Edits to a nanobody against a Uranotaenia lowii odorant-binding protein

The starting design was a nanobody (VHH) modelled against general odorant-binding protein 68-like from Uranotaenia lowii. All structures and binding effects described here came from computation, not experiment.

Target sequence: MLTNVVLSLLPLVVLANEKECINLRDYVNEDEKCCSMPLGLPEESFGACVKSAEQQVPDKNMDSLLDCAYECYFKGLGIVTGTTVQMDKIKKYMEKLEGNARILNILAWEACDQSKSTLLKAVKWQTHKCNTFPRKMQDCVELVIDRNCPPNHFDDKREICRKLRSGLPPCYATDQNRS

Starting design: QVQLVESGGALVQPGGSLRLSCAASGFTDSIIAMRWYRQAPGKEREWVAAINTWTGTTTYEDSVKGRFTISRDDARNTVYLQMNSLKPEDTAVYYCAAVSLGPGRRTFGRGQRTHWGQGTQVTVSS

Predicted structure:
Amino acid sequence: MLTNVVLSLLPLVVLANEKECINLRDYVNEDEKCCSMPLGLPEESFGACVKSAEQQVPDKNMDSLLDCAYECYFKGLGIVTGTTVQMDKIKKYMEKLEGNARILNILAWEACDQSKSTLLKAVKWQTHKCNTFPRKMQDCVELVIDRNCPPNHFDDKREICRKLRSGLPPCYATDQNRS
Amino acid sequence: QVQLVESGGALVQPGGSLRLSCAASGFTDSIIAMRWYRQAPGKEREWVAAINTWTGTTTYEDSVKGRFTISRDDARNTVYLQMNSLKPEDTAVYYCAAVSLGPGRRTFGRGQRTHWGQGTQVTVSS
Repeated sequence: MLTNVVLSLLPLVVLANEKECINLRDYVNEDEKCCSMPLGLPEESFGACVKSAEQQVPDKNMDSLLDCAYECYFKGLGIVTGTTVQMDKIKKYMEKLEGNARILNILAWEACDQSKSTLLKAVKWQTHKCNTFPRKMQDCVELVIDRNCPPNHFDDKREICRKLRSGLPPCYATDQNRS
Repeated sequence: QVQLVESGGALVQPGGSLRLSCAASGFTDSIIAMRWYRQAPGKEREWVAAINTWTGTTTYEDSVKGRFTISRDDARNTVYLQMNSLKPEDTAVYYCAAVSLGPGRRTFGRGQRTHWGQGTQVTVSS
């Protein structure tokens, strides 16, 4: 039995070294979802933001691509600009969700917003093409949701899902071939 | 409407060659990697080869290095697996996979989602 309040505040602010990740090639029959909770944000504009970000990232670095893509995406939705999080607009998007999905999404965003000073300390502002805070917010929200996913929505039968709940992210598919 | 369609599987003799194709359609998100997997009878599905669709970098599982080549036709959004010097142990159903990049994809974090084709049978038998 999991208490959402304690877990949602503590794990968010201490993301492990982003270079440490779980190699998905070792988990070949994996369902794409560990937590079956519905998503709250409209996804339609993300593809255009990725395409725009590809033009901004000459070294083809995935972290830089995602920084630029999420900055574009969250700014377009009006939910994050710079380091300012618009919780009222986020809650408006979450109104289309019901029950535990709405509650968990709102709690995740609130907890990550409350922890932003720690997330900002992790930002390497001197080397960024784009603001990395939007991506750090997204990573934080995903971690909170995975760690606080209700048992009946979480696939704990698969080792990969148990490992993701421990806080290590999966490696990018583009990076799984590096030593 | 996302679809991956494999083709080109056949029965061949040891030492023979095949070229598998995987046509991707219906993707609105960016595809960042395409991969080939295979599953032999009674075994788990295993990774065979991958291509980073953004950089073009290719990688291979050790047992197929030098025999298999993954390549991509950007104009047709199609990935190929050229398989040479085929051995009986290469007998399997071969699956194409594509990794797309989308927001809030809780499944693997970091916005990644894997899409699978239905597979094509390759049989290497004397």

Residues are numbered sequentially along each chain, not by an antibody scheme. In CDR2, W54 lay against target E54, V57, K60, N61, M62 and L65. In CDR3, L101 met target V50 and L66, P103 met target E43, F46 and Y73, and R110 and Q112 engaged the target's C-terminal stretch. Framework Y37 and W47 rested on target V28 and R25, respectively. Each mutant was compared with the parent sequence, meaning the best design at that point.

(1) G102->P with F108->H, both in CDR3, was predicted to be strongly deleterious. G102 had grazed target F46 and Y70, and F108 had packed against target L24. The mutant could not be placed reliably, so its contacts were unknown. Proline may have restricted the loop, or histidine may have suited the leucine poorly, but the two effects could not be separated.

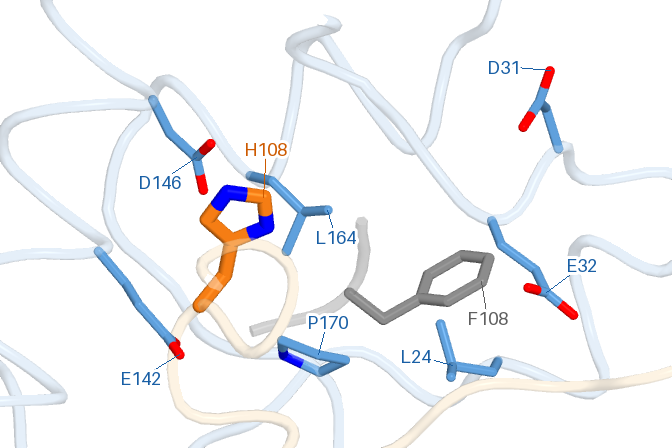
F108->H overlaid on the parent pose, with the old side chain gray, the new one orange and target residues, including L24, L164 and P170, blue. In every panel, a dashed line is a polar contact in that particular model; the discussion ignores those that don't recur across predictions.

(2) N52->S in CDR2 with R110->K in CDR3 was predicted to be neutral. Serine lost the asparagine's contact with target T174. Lysine only brushed target L66, whereas arginine had lain against target P169, P170 and Y172, hydrogen-bonding to the last. The pose shifted, and new contacts, including binder D29 against target G47 and K51, may have compensated.

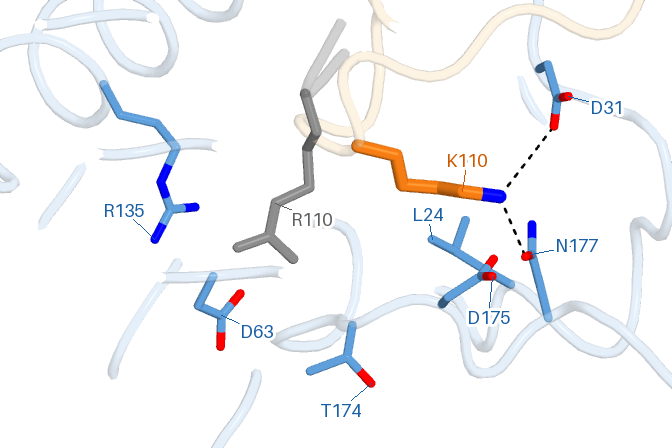
R110->K, shown with target residues including D63, T174, D175 and N177.

(3) The CDR3 edit G109->Y was predicted to be deleterious. Glycine had made marginal contact with target E142, and no dependable pose emerged for the mutant. The loop may have lacked room for an aromatic ring, although no contacts were available to confirm this.

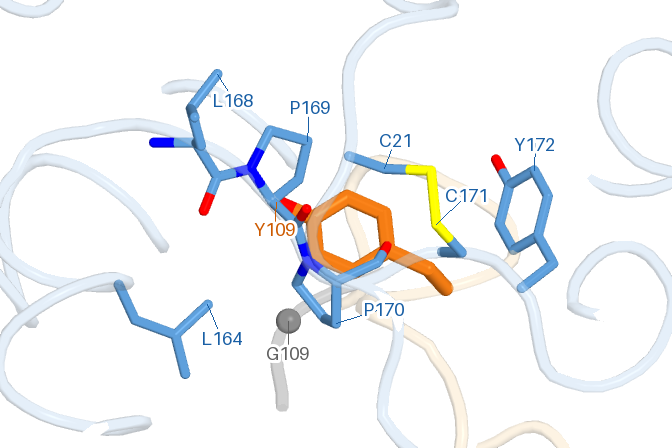
G109->Y overlaid on the parent pose, with target residues including L164, P169, P170 and Y172.

(4) S30->Y, in CDR1, was predicted to be beneficial. Serine had scarcely reached target V50 and E54, whereas tyrosine packed against both and hydrogen-bonded to the glutamate. Those residues lie one helical turn apart, and tyrosine probably suited them by offering a ring to the nonpolar surface and a hydroxyl to the carboxylate. Binder P103 also gained contact with target L39. This mutant became the parent sequence.

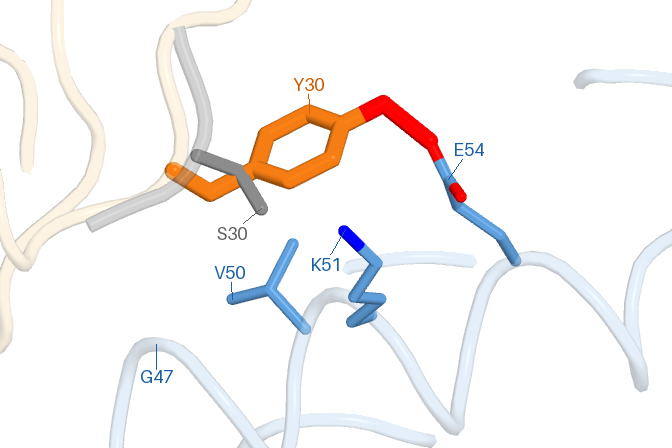
S30->Y, shown with target G47, V50, K51 and E54.

(5) Together, W54->F in CDR2 and T114->I in CDR3 were predicted to be beneficial. Phenylalanine kept the packing against target E54, V57, K60, N61 and L65 and added M62, which tryptophan had not contacted in this parent sequence, although a backbone hydrogen bond to target K60 disappeared. Binder position 114 only skimmed target E30 before and after. The smaller ring may have fitted better, but neither edit was made alone. Both were carried forward.

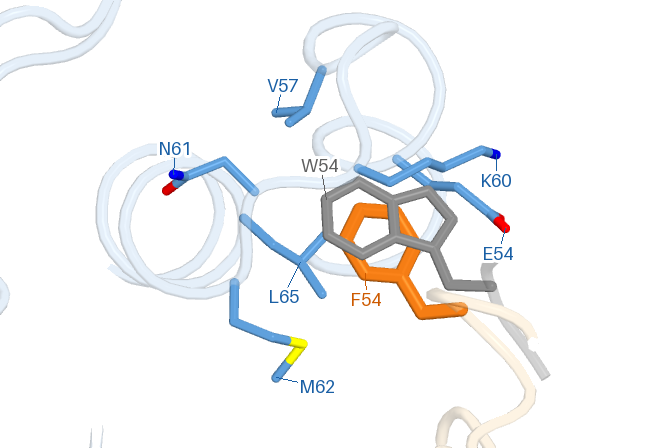
W54->F, shown with target E54, V57, K60, N61, M62 and L65.

(6) For R105->G in CDR3, the predicted effect was neutral. Arginine had packed against target L39 and I145 and hydrogen-bonded to target N105, while glycine made a backbone hydrogen bond to target E142. Binder R113 lost its salt bridge to target E43, but binder R110 no longer sat near the like-charged target R178. These changes may have cancelled out.

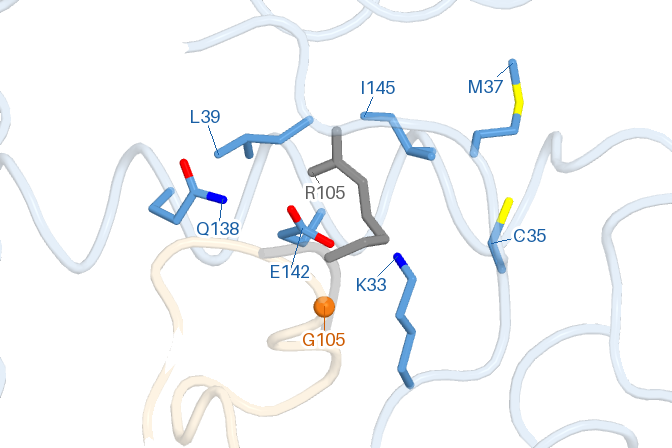
R105->G, shown with target residues including L39, E142 and I145.

(7) P103->W, in CDR3, was predicted to be deleterious. Tryptophan retained the proline's contacts with target L39, E43, F46 and Y73 and also reached L41, Y70 and Q138. However, the pose moved, and binder F54 lost contact with target N61. Accommodating the large ring may have cost more than the extra packing returned.

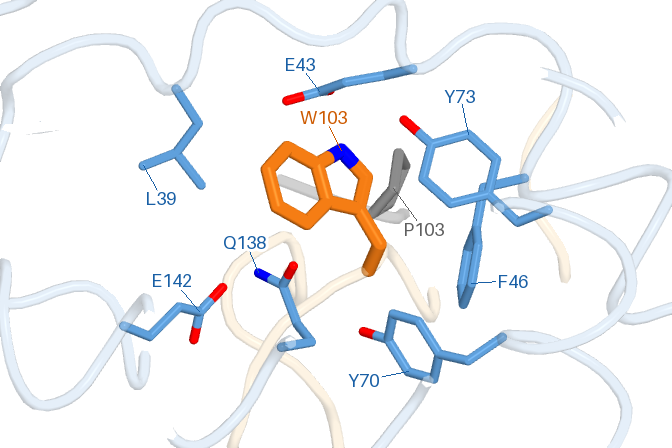
P103->W, shown with target residues including L39, F46, Y70 and Y73.

(8) I114->N, late in CDR3, was predicted to be neutral. A glancing contact with target E30 gave way to equally light ones with N29 and D31, and binder R113 exchanged its salt bridge to target E43 for contact with target D31. This peripheral position did not appear to need a hydrophobic side chain.

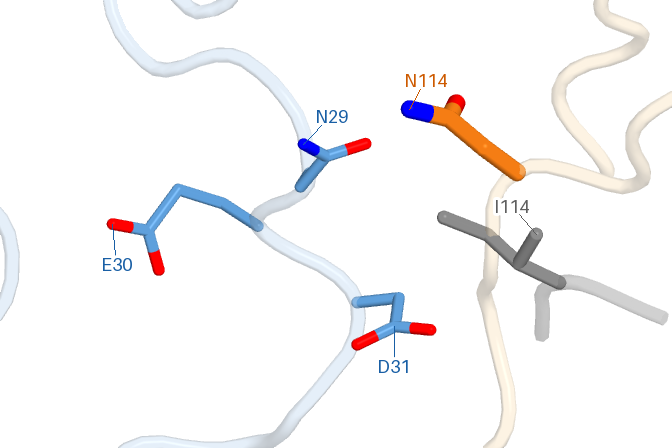
I114->N, shown with target N29, E30 and D31.

(9) The CDR2 edit F54->T was predicted to be strongly deleterious. Threonine contacted and hydrogen-bonded to target E54 but lost V57, K60, N61, M62 and L65, and the binder shifted. New contacts from binder Y30 and L101 did not make up the difference. A small polar side chain probably could not replace the ring's coverage of this partly hydrophobic patch.

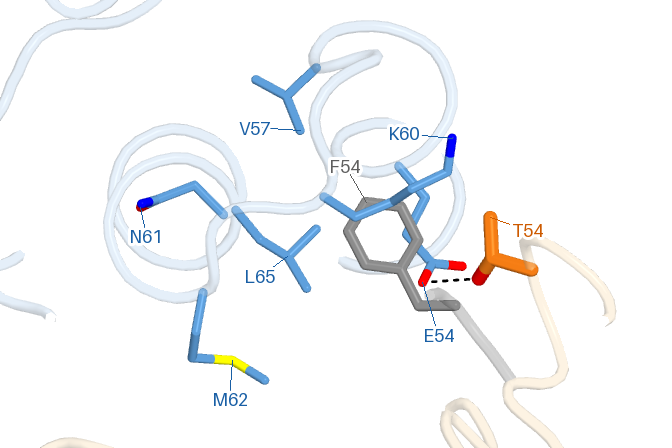
F54->T, shown with target E54, V57, K60, N61, M62 and L65.

(10) Combining R35->Y in CDR1 with L101->V in CDR3 was predicted to be deleterious. Position 35 stayed marginal, moving from target V28 and S179 to R25, while position 101 switched from target V50 to F46. In the altered pose, CDR3 gained backbone hydrogen bonds to target E142, but binder P103 lost target L39. The shorter, branched valine may have reseated the loop, although either edit could have been responsible.

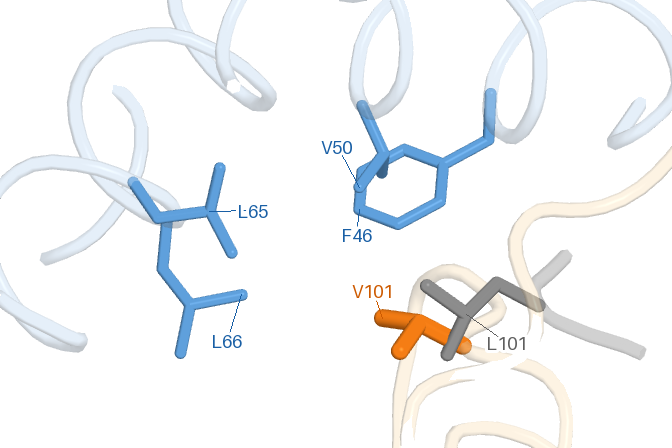
L101->V, shown with target F46, V50, L65 and L66.

(11) The CDR3 pair G102->Q and G109->A was predicted to be neutral. Position 102 still brushed target F46 and Y70, now along with E43, and position 109 traded faint contacts with target D139 and E142 for L24 and D175. Neither position strictly required glycine, so its loss alone was unlikely to explain mutants 1 and 3.

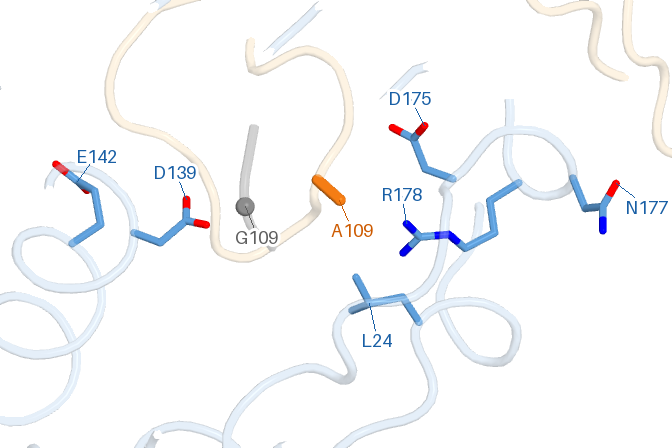
G109->A, shown with target residues including L24, D139, E142 and D175.

(12) G102->S with R110->Y, both in CDR3, was predicted to be beneficial. Serine, like glycine, only grazed target F46 and Y70. In the parent sequence, R110 had formed a salt bridge with target E32 and a hydrogen bond to the backbone of N177, but lay close to the positive target R178. Tyrosine instead packed against target M62 and L66. The pose shifted, with binder R105 gaining a salt bridge to target D31 and binder R113 losing its own to target E43. Replacing mixed electrostatics with hydrophobic packing plausibly helped, but the edits were not separated. Both entered the parent sequence.

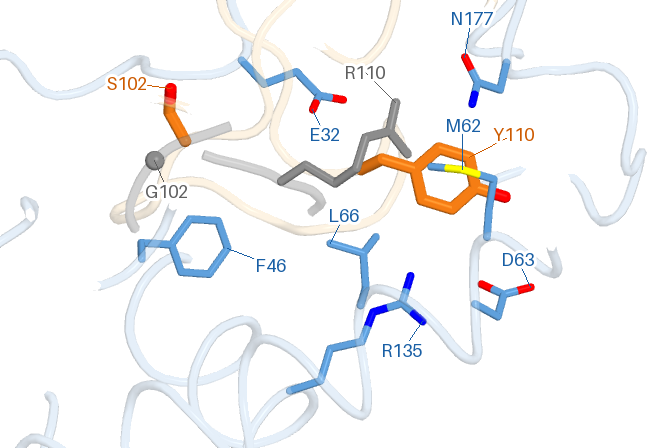
R110->Y and G102->S, shown with target residues including E32, F46, M62 and L66.

(13) F108->I, in CDR3, was predicted to be neutral. Isoleucine lay against target L164 and P170, as phenylalanine had in the parent sequence, although binder R106 lost a salt bridge to target D146. An aliphatic side chain apparently served this nonpolar surface about as well as a ring.

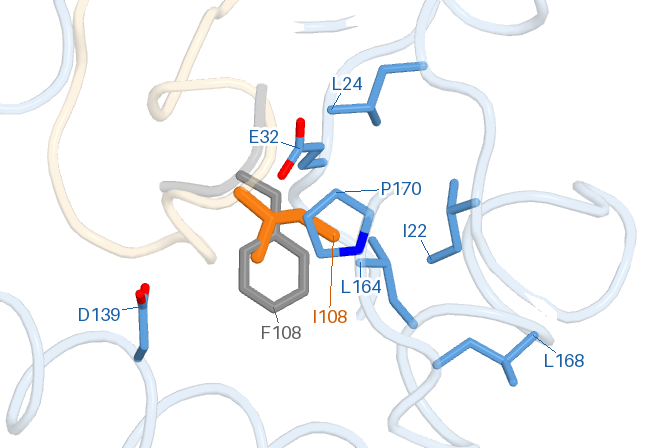
F108->I, shown with target residues including L24, L164 and P170.

(14) A neutral effect was predicted for T55->R in CDR2 with P103->A in CDR3. Arginine packed against target K60, which threonine had hardly reached. Alanine kept target F46 and Y73 but gave up L39 and E43. Gains and losses may have balanced, and position 103 seemed to accept a smaller residue more readily than the tryptophan of mutant 7.

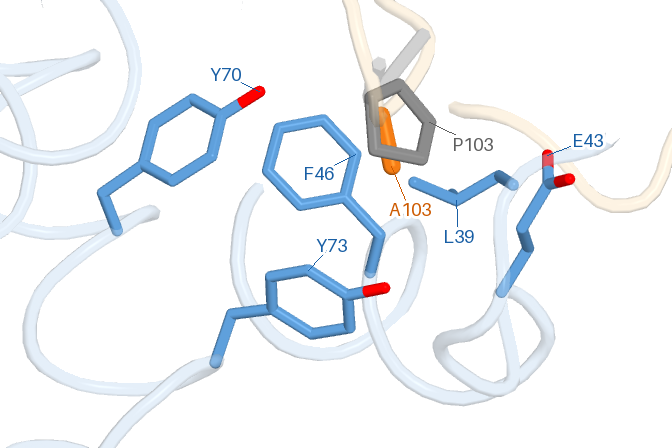
P103->A, shown with target L39, E43, F46, Y70 and Y73.

(15) T53->I in CDR2 with F108->I in CDR3 was predicted to be neutral. Neither residue at position 53 made a consistent target contact. I108 kept target L164 and P170 and added L24. Binder G104 gained a backbone hydrogen bond to target K33, while binder R106 again lost its salt bridge. Taken with mutant 13, this suggested that T53->I had little effect.

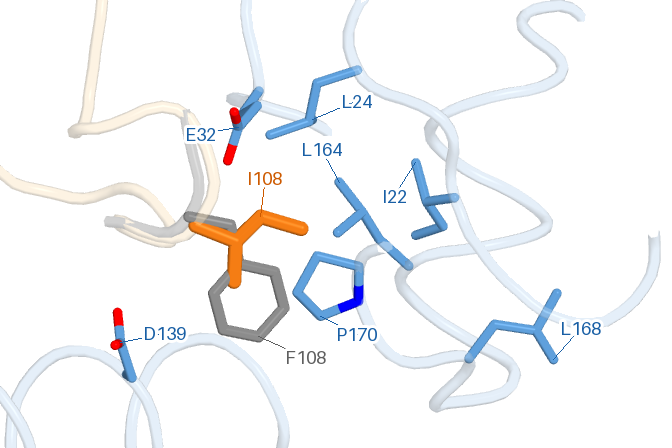
F108->I, shown with target residues including I22, L24, L164 and P170.

The best design overall was mutant 12, which carried S30->Y, W54->F, G102->S, R110->Y and T114->I. It was predicted to be far better than the starting design, with moderate confidence in the modelled interface.

Final design: QVQLVESGGALVQPGGSLRLSCAASGFTDYIIAMRWYRQAPGKEREWVAAINTFTGTTTYEDSVKGRFTISRDDARNTVYLQMNSLKPEDTAVYYCAAVSLSPGRRTFGYGQRIHWGQGTQVTVSS

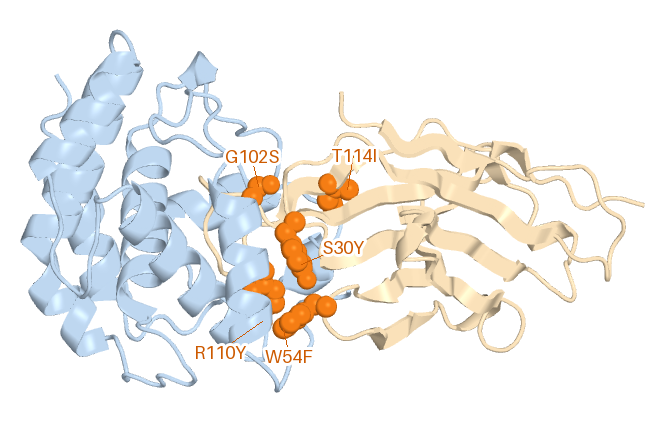
The final complex, with the target pale blue, the binder pale orange and side chains that differ from the start as orange spheres.

Against this target, the predictions favored aromatic side chains along the surface from target V50 to L66. The clearest cases were tyrosine at binder position 30, for target V50 and E54, and a ring at binder position 54, for the patch around target V57, M62 and L65. Binder Y110, against target M62 and L66, fitted this pattern but was tested only alongside S102. Proline or alanine at binder position 103 suited target F46 and Y73, and phenylalanine or isoleucine at 108 suited target L164 and P170. Binder R105, R106 and T107 supplied polar contacts to target D31, D146 and D139, respectively, though none was edited in the final pose. The predictions disfavored a small polar residue at binder position 54 and large rings at 103 or 109, as well as the pairs G102->P with F108->H and R35->Y with L101->V.